Fitting a nanobody to an HMA domain

The surface this nanobody covers, on an HMA domain-containing protein from Alphaproteobacteria, runs along a helix, around a loop and onto neighbouring beta strands. In the middle lies a small hydrophobic patch of methionine, valine, isoleucine and alanine, flanked by aspartates and glutamates.

The target sequence is: MTTFSIPEMSCGHCKAKIEDAVMDADEGAVIAFDMDAREVEIDSTLDTAALADAIKAAGYETRLKT

The starting nanobody is: QVQLQESGGGLVQPGGSLRLSCAASGFTLSEYLMYWVRQAPEKGLEWVSTITSRRNSTYYKDSVKGRFTVSRDNAKNTLYLQMNSLKPEDAAQYYCATISIRNGRSEEYRGQGTQVTVSS

Folding the sequences together gives this model.
Amino acid sequence: MTTFSIPEMSCGHCKAKIEDAVMDADEGAVIAFDMDAREVEIDSTLDTAALADAIKAAGYETRLKT
Amino acid sequence: QVQLQESGGGLVQPGGSLRLSCAASGFTLSEYLMYWVRQAPEKGLEWVSTITSRRNSTYYKDSVKGRFTVSRDNAKNTLYLQMNSLKPEDAAQYYCATISIRNGRSEEYRGQGTQVTVSS
């Protein structure tokens, strides 16, 4: 379970792009969003670096949260 | 409050079709990533299909691609799984599910399941 802070994730359109990026990298991933906190939790077989790279490639900077 | 109720399972012959439904209450289904999983006797849960929030991007396990179609009806707050060309290996208890975060705590929601049986 990996949680990222994504300050630029401000709307449903951003949420959908991040969903697509993660799902394209790991089609079995489970994703949950907290849009008020601008955070995403991801359960994936990919490691933290690979998930961050996928989200960054979609155009969003990430910060790992604990 | 938040509930998911699966239905539409049954007994079919190989090559047959079934349409599963997942009625959601207590939340807006289109705002969440929704997925279908299944469990055969003495097997673990197996991921089947995912539909993303809002954009309706769909993803499928390789063994069901071209045979299964996930969709949703936002007006009815209901998720569907159309299963065509059913095989004996598709027989399982099928569940729809989502995960929500509230106050920094993630909660999984999953229904009771609906049984799909494929007889030879």
């Amino acid at each position: 379970m990996t949680t990222f802070s994504i300050p630029e994730m401000s709307c449903g359109h951003c949420k959908a792009k991040i969903e697509d990026a993660v799902m394209d990298a790991d089609e079995g991933a489970v994703i949950a969003f907290d849009m008020d906190a601008r955070e995403v939790e991801i359960d994936s077989t990919l490691d933290t670096a690979a998930l961050a790279d996928a989200i960054k490639a979609a155009g969003y900077e990430t910060r790992l949260k604990t | 409050q938040v509930q998911l109720q699966e239905s539409g399972g049954g007994l079919v012959q190989p090559g047959g079709s079934l349409r599963l439904s997942c009625a959601a209450s207590g939340f807006t289904l289109s705002e969440y990533l929704m997925y279908w999983v299944r469990q055969a006797p003495e097997k673990g849960l197996e991921w089947v299909s995912t539909i993303t929030s809002r954009r309706n991007s769909t993803y499928y396990k390789d063994s069901v691609k071209g045979r299964f179609t996930v969709s949703r009806d936002n007006a009815k707050n209901t998720l569907y799984l159309q299963m065509n060309s059913l095989k004996p290996e598709d027989a399982a208890q099928y569940y729809c599910a989502t995960i929500s975060i509230r106050n920094g705590r993630s909660e999984e929601y999953r229904g009771q399941g609906t049984q799909v049986t494929v007889s030879s």

Nothing here is measured: the structures are computed, and every verdict on binding is inferred from them. Residues are numbered sequentially along each chain, without an antibody numbering scheme.

In the starting model, the nanobody's three binding loops divide up the surface. CDR2 lies along the target's helix, near Glu19, Asp20, Met23 and Asp24. CDR1 reaches the central patch at Met23, Val30 and Ile31, and CDR3 covers the strands around Ala32. Each variant is made from, and compared with, the best design so far, called the incumbent. Mutations are always in the nanobody.

Thr50Phe, in CDR2, is predicted to be deleterious. The threonine rests against target Met23, whereas the phenylalanine variant cannot be placed reliably on the target. A plausible reading is that an aromatic ring is too big for this spot, even with a hydrophobic partner nearby.

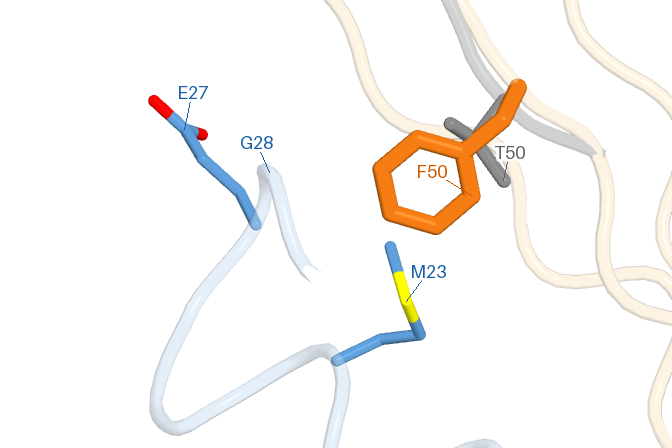
Thr50Phe overlaid on the earlier pose, with the old side chain in gray, the new one in orange, and target Met23, Glu27 and Gly28 in blue. Throughout, dashed lines are the polar contacts of just the one model drawn; the text follows the consensus of the predictions, so the two can differ.

For Leu33Asn, in CDR1, the predicted effect is negative. Leucine touches target Met23 and Ile31, bridging helix and strand, and with asparagine no convincing complex emerges. A polar amide is probably a poor substitute here, since it needs hydrogen bonds that these greasy side chains can hardly supply.

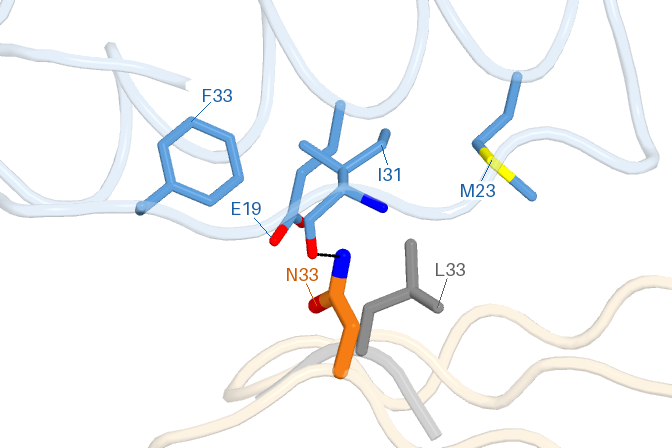
Leu33Asn beside target Glu19, Met23, Ile31 and Phe33.

Arg54Lys, in CDR2, is predicted to be neutral, so the starting design remains the incumbent. Both side chains lie against target Gly12 at the end of the helix. Lysine keeps the charge and much of the reach, suggesting that little here depends on arginine in particular.

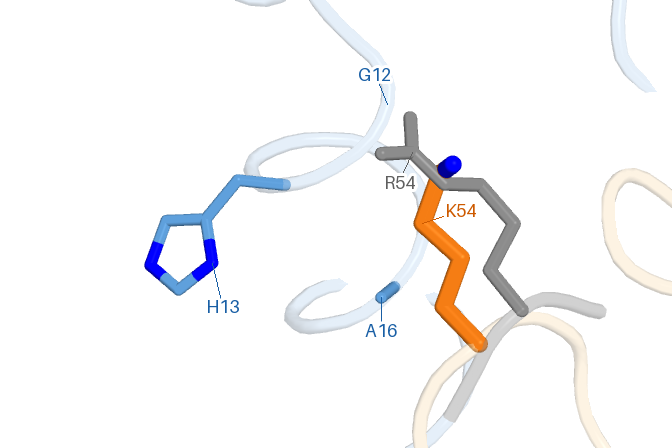
Arg54Lys near target Gly12, His13 and Ala16.

The pair Leu33Phe/Ser53Asn has a negative predicted effect. In the incumbent, Leu33 sits on the central patch and Ser53 of CDR2 hydrogen bonds to target Glu19 through both backbone and side chain. Both replacements are larger and may crowd the interface, but the variant's placement is uncertain and neither mutation can be blamed alone.

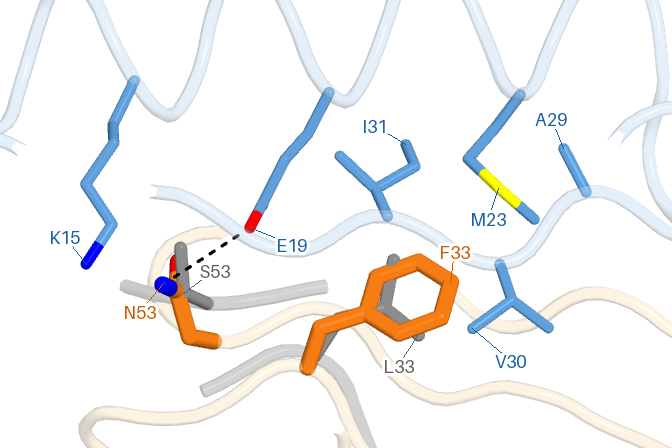
Leu33Phe/Ser53Asn with target residues including Glu19, Met23 and Ile31.

Thr50Leu is predicted to be deleterious. Leucine might seem a natural partner for target Met23, which the threonine touches, yet the model finds no dependable binding arrangement. Taken with the phenylalanine result, this suggests that position 50 has room only for a small side chain.

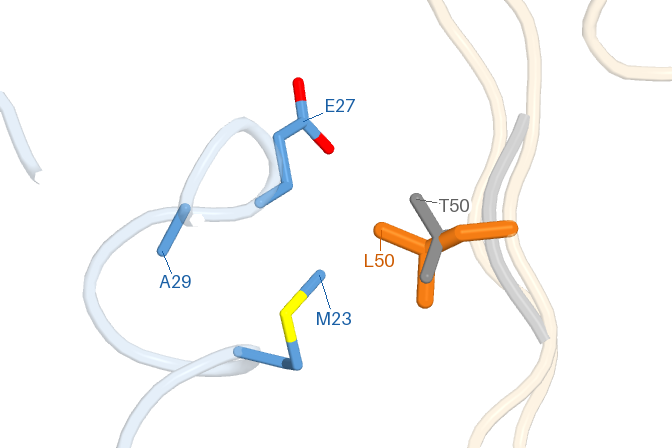
Thr50Leu overlaid on the earlier pose, with target Met23, Glu27 and Ala29.

With Ser53Glu, the predicted effect is negative. The mutation replaces a hydroxyl that bonds to target Glu19 with a longer, negatively charged group. The resulting complex is too uncertain to read, but repulsion between the two carboxylates is a likely cause, perhaps along with the added bulk.

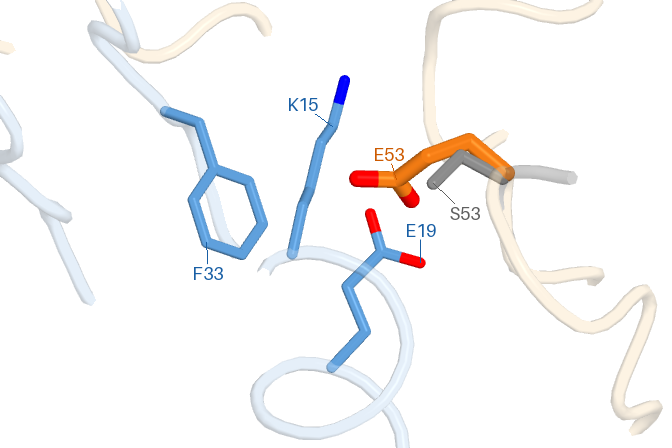
Ser53Glu overlaid on the earlier pose, with target Lys15, Glu19 and Phe33.

Ile99Leu, in CDR3, is predicted to be beneficial, and this variant becomes the incumbent. Both isomers nestle against target Val30 and Ala32, so the contacts do not explain the gain. Leucine branches farther from the backbone and may simply fit this surface more comfortably.

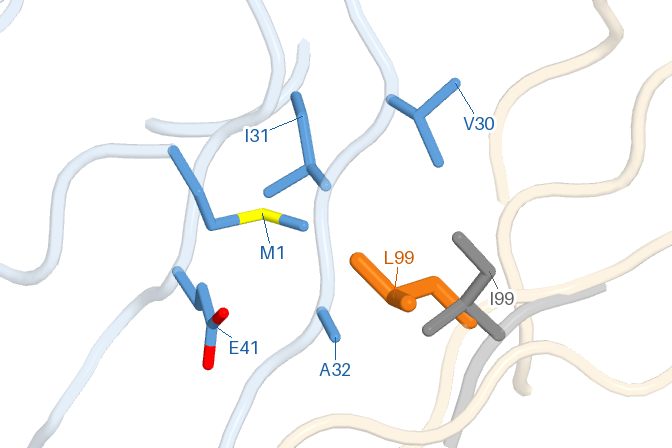
Ile99Leu with target Met1, Val30, Ile31, Ala32 and Glu41.

Met34Leu/Leu99Ile comes out neutral in the prediction, and the incumbent keeps Met34 and Leu99. Position 34, in CDR1, makes no consistent target contact with either residue, while the restored isoleucine touches target Ala32 but no longer Val30. Elsewhere, nanobody Tyr35, Thr52 and Ile101 gain hydrogen bonds to target Ile31, Asp20 and Phe33, respectively. Some packing on target Ile31 and Phe33 disappears, as does a bond from nanobody Ser106 to target Glu41. These shifts may roughly cancel.

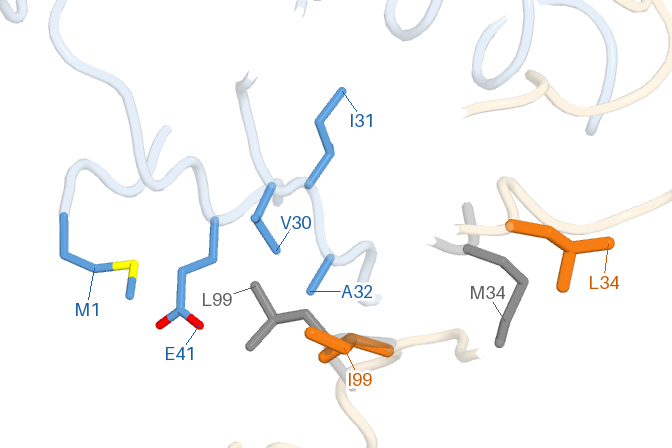
Met34Leu/Leu99Ile with target residues including Val30, Ile31 and Ala32.

The predicted effect of Ser57Arg/Ile101Lys is positive, and both mutations are carried forward. In CDR2, the serine's hydrogen bond to target Asp20 gives way to arginine salt bridges with Asp20 and Asp24. In CDR3, lysine keeps the isoleucine's packing on target Ala32 and Asp34, loses Phe33, and forms salt bridges with Glu39 and Glu41. Nanobody Asn103 also gains a backbone hydrogen bond to target Asp34. Long, positive side chains seem to suit both acidic flanks, although their contributions cannot be separated.

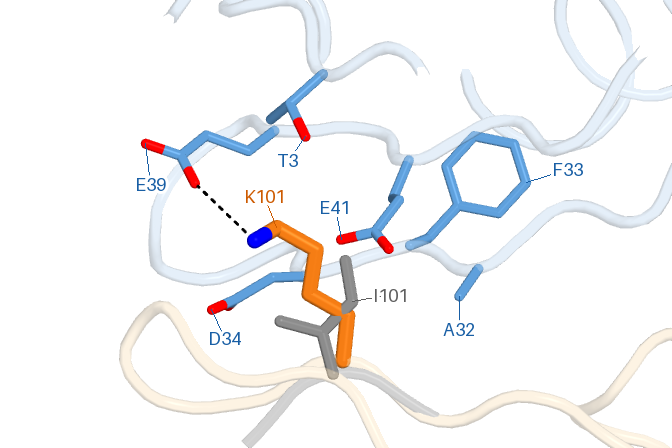
Ile101Lys with target Thr3, Ala32, Phe33, Asp34, Glu39 and Glu41.

Tyr59Ile, in CDR2, is predicted to be strongly deleterious. The tyrosine lies against target Met23 and Glu27 and hydrogen bonds to Asp24, and without it the nanobody has no well-defined position. Isoleucine has neither the broad ring nor the hydroxyl, so hydrophobicity alone appears insufficient.

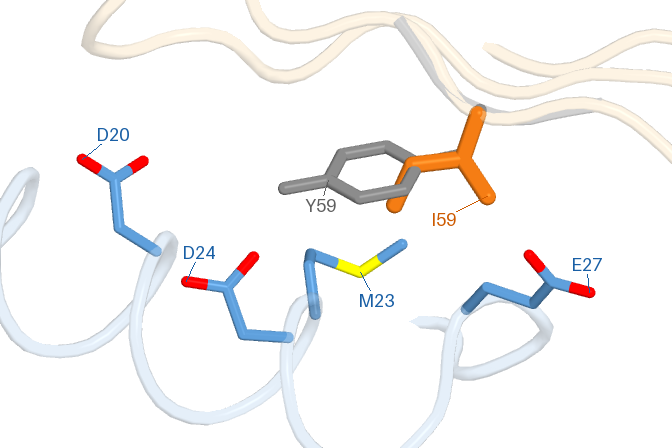
Tyr59Ile overlaid on the earlier pose, with target Asp20, Met23, Asp24 and Glu27.

Leu33Thr/Arg57Gly has a large negative predicted effect. The incumbent's Leu33 contacts target Glu19, Met23 and Ile31, while its Arg57 pairs with target Asp20 and Asp24. Threonine is shorter and more polar than leucine, and glycine has no side chain to form a salt bridge. Either loss, or both, could explain why no trustworthy complex is found.

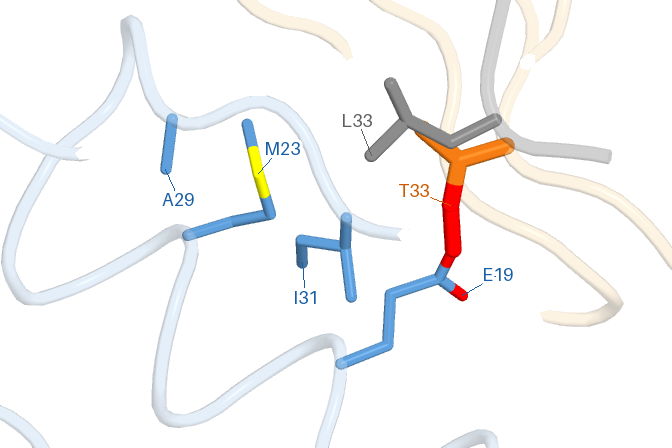
Leu33Thr beside target Glu19, Met23, Ala29 and Ile31.

Lys101Asn/Asn103Lys, which swaps two CDR3 residues, is predicted to be strongly deleterious. Asn101 still touches target Ala32 and Asp34, but the salt bridges to Glu39 and Glu41 are gone. Lys103 only grazes target Asp34, where the asparagine makes a backbone hydrogen bond. Net charge is unchanged, so the placement of the charge appears to matter.

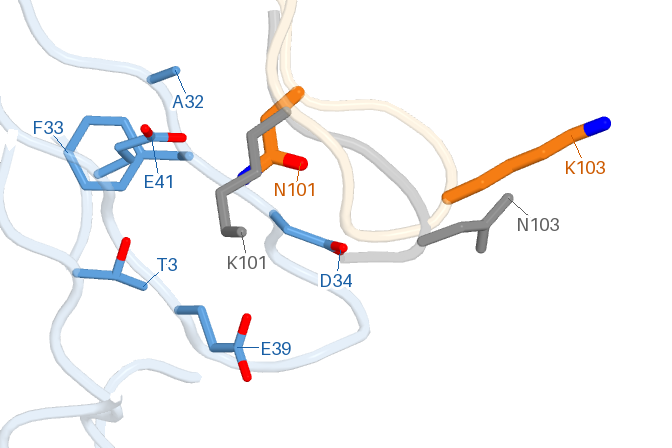
Lys101Asn/Asn103Lys with target residues including Ala32, Asp34, Glu39 and Glu41.

For Tyr35Phe/Thr52His, the predicted effect is strongly negative. In the incumbent, Tyr35 of CDR1 leans on target Val30, and Thr52 of CDR2 on target Glu19. The variant does not dock with any certainty. Histidine may be too bulky against the helix, or the tyrosine hydroxyl may matter, and the pair cannot tell us which.

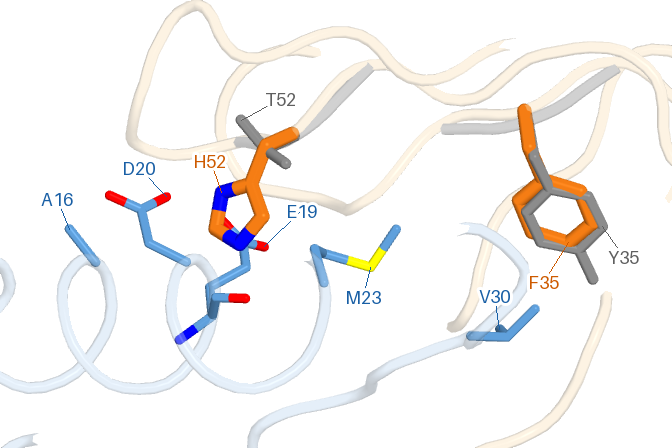
Tyr35Phe/Thr52His overlaid on the earlier pose, with target Ala16, Glu19, Asp20, Met23 and Val30.

Ser100Arg/Lys101Tyr is predicted to be beneficial and takes over as the incumbent. Position 100 merely brushes target Ala32 before and after. Tyr101 gives up the lysine's salt bridges but keeps its packing on target Ala32, Asp34, Glu39 and Glu41, adds Thr3, and hydrogen bonds to Glu39. A positive charge at 101 thus seems dispensable, and what lysine and tyrosine share is a long body with a polar tip that reaches the glutamates. Arg100 may help by preserving the loop's charge, so neither mutation gets sole credit.

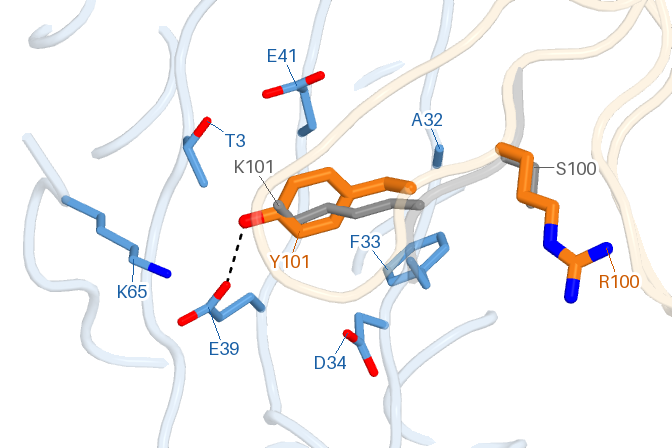
Ser100Arg/Lys101Tyr with target residues including Thr3, Ala32, Asp34, Glu39 and Glu41.

Ser53Arg/Tyr101Lys has a strongly negative predicted effect. The nanobody adopts a different pose, in which Arg53 forms salt bridges with target Asp20 and Asp24 in place of the serine's bonds to Glu19. Lys101 holds none of the tyrosine's contacts on the strands. Since lysine serves well at 101 in an earlier incumbent, the bulky Arg53 is the likelier cause, though it is not tested alone. New salt bridges can come at the expense of the overall fit.

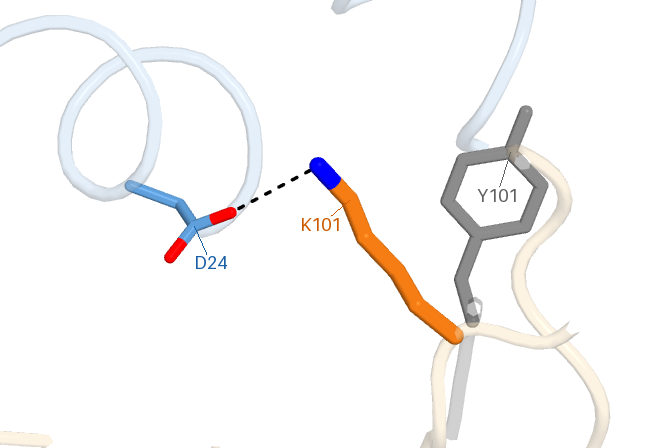
Tyr101Lys with the old binder overlaid on the new pose, showing target Asp24.

Arg102Gln, in CDR3, is predicted to be neutral, and the incumbent stays. Arginine forms salt bridges with target Asp34 and Asp36, while glutamine makes only glancing contact with Asp34. The contacts do not explain why so little changes, though salt bridges often contribute little when water can compete for them.

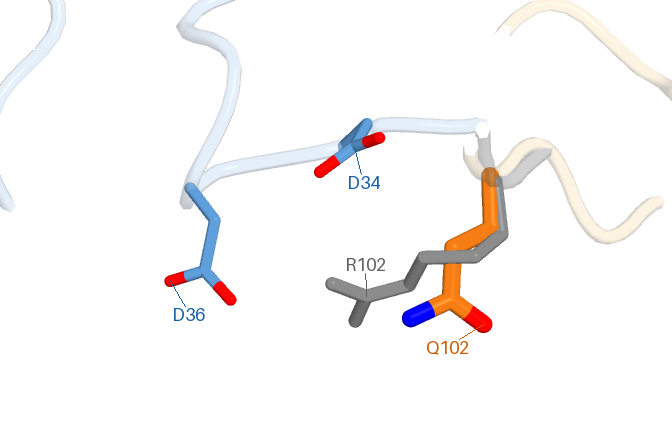
Arg102Gln beside target Asp34 and Asp36.

The best design overall is Ser57Arg/Ile99Leu/Ser100Arg/Ile101Tyr. It is predicted to be far better than the starting nanobody, with moderate confidence in the modelled interface.

Its sequence is: QVQLQESGGGLVQPGGSLRLSCAASGFTLSEYLMYWVRQAPEKGLEWVSTITSRRNRTYYKDSVKGRFTVSRDNAKNTLYLQMNSLKPEDAAQYYCATLRYRNGRSEEYRGQGTQVTVSS

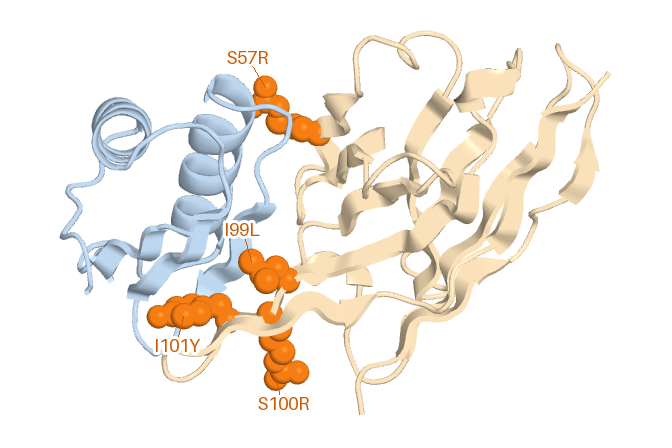
The whole final complex, with the target in pale blue, the nanobody in pale orange, and side chains that differ from the start as orange spheres.

Against this target, the predictions favor a closely fitted hydrophobic centre. On the nanobody, that means leucine at 33 against target Met23 and Ile31, leucine at 99 over target Val30 and Ala32, and a small residue such as threonine at 50. Tyrosine at 59 supplies both packing and a hydrogen bond. Nanobody Tyr35 and Thr52 are worth keeping, though they are only tested together.

On the acidic flanks, the predictions favor a small hydrogen-bonding serine at 53 for target Glu19. Paired mutations also point to arginine at 57 for target Asp20 and Asp24, and a long, polar-tipped residue at 101 for target Glu39 and Glu41, best as tyrosine alongside Arg100. Nanobody positions 54 and 102 tolerate the substitutions tried. The changes to avoid are added bulk at 50 or 53, an acid facing target Glu19, a small polar residue at 33, loss of the tyrosine at 59, and shifting positive charge away from its partners with nothing to replace those contacts.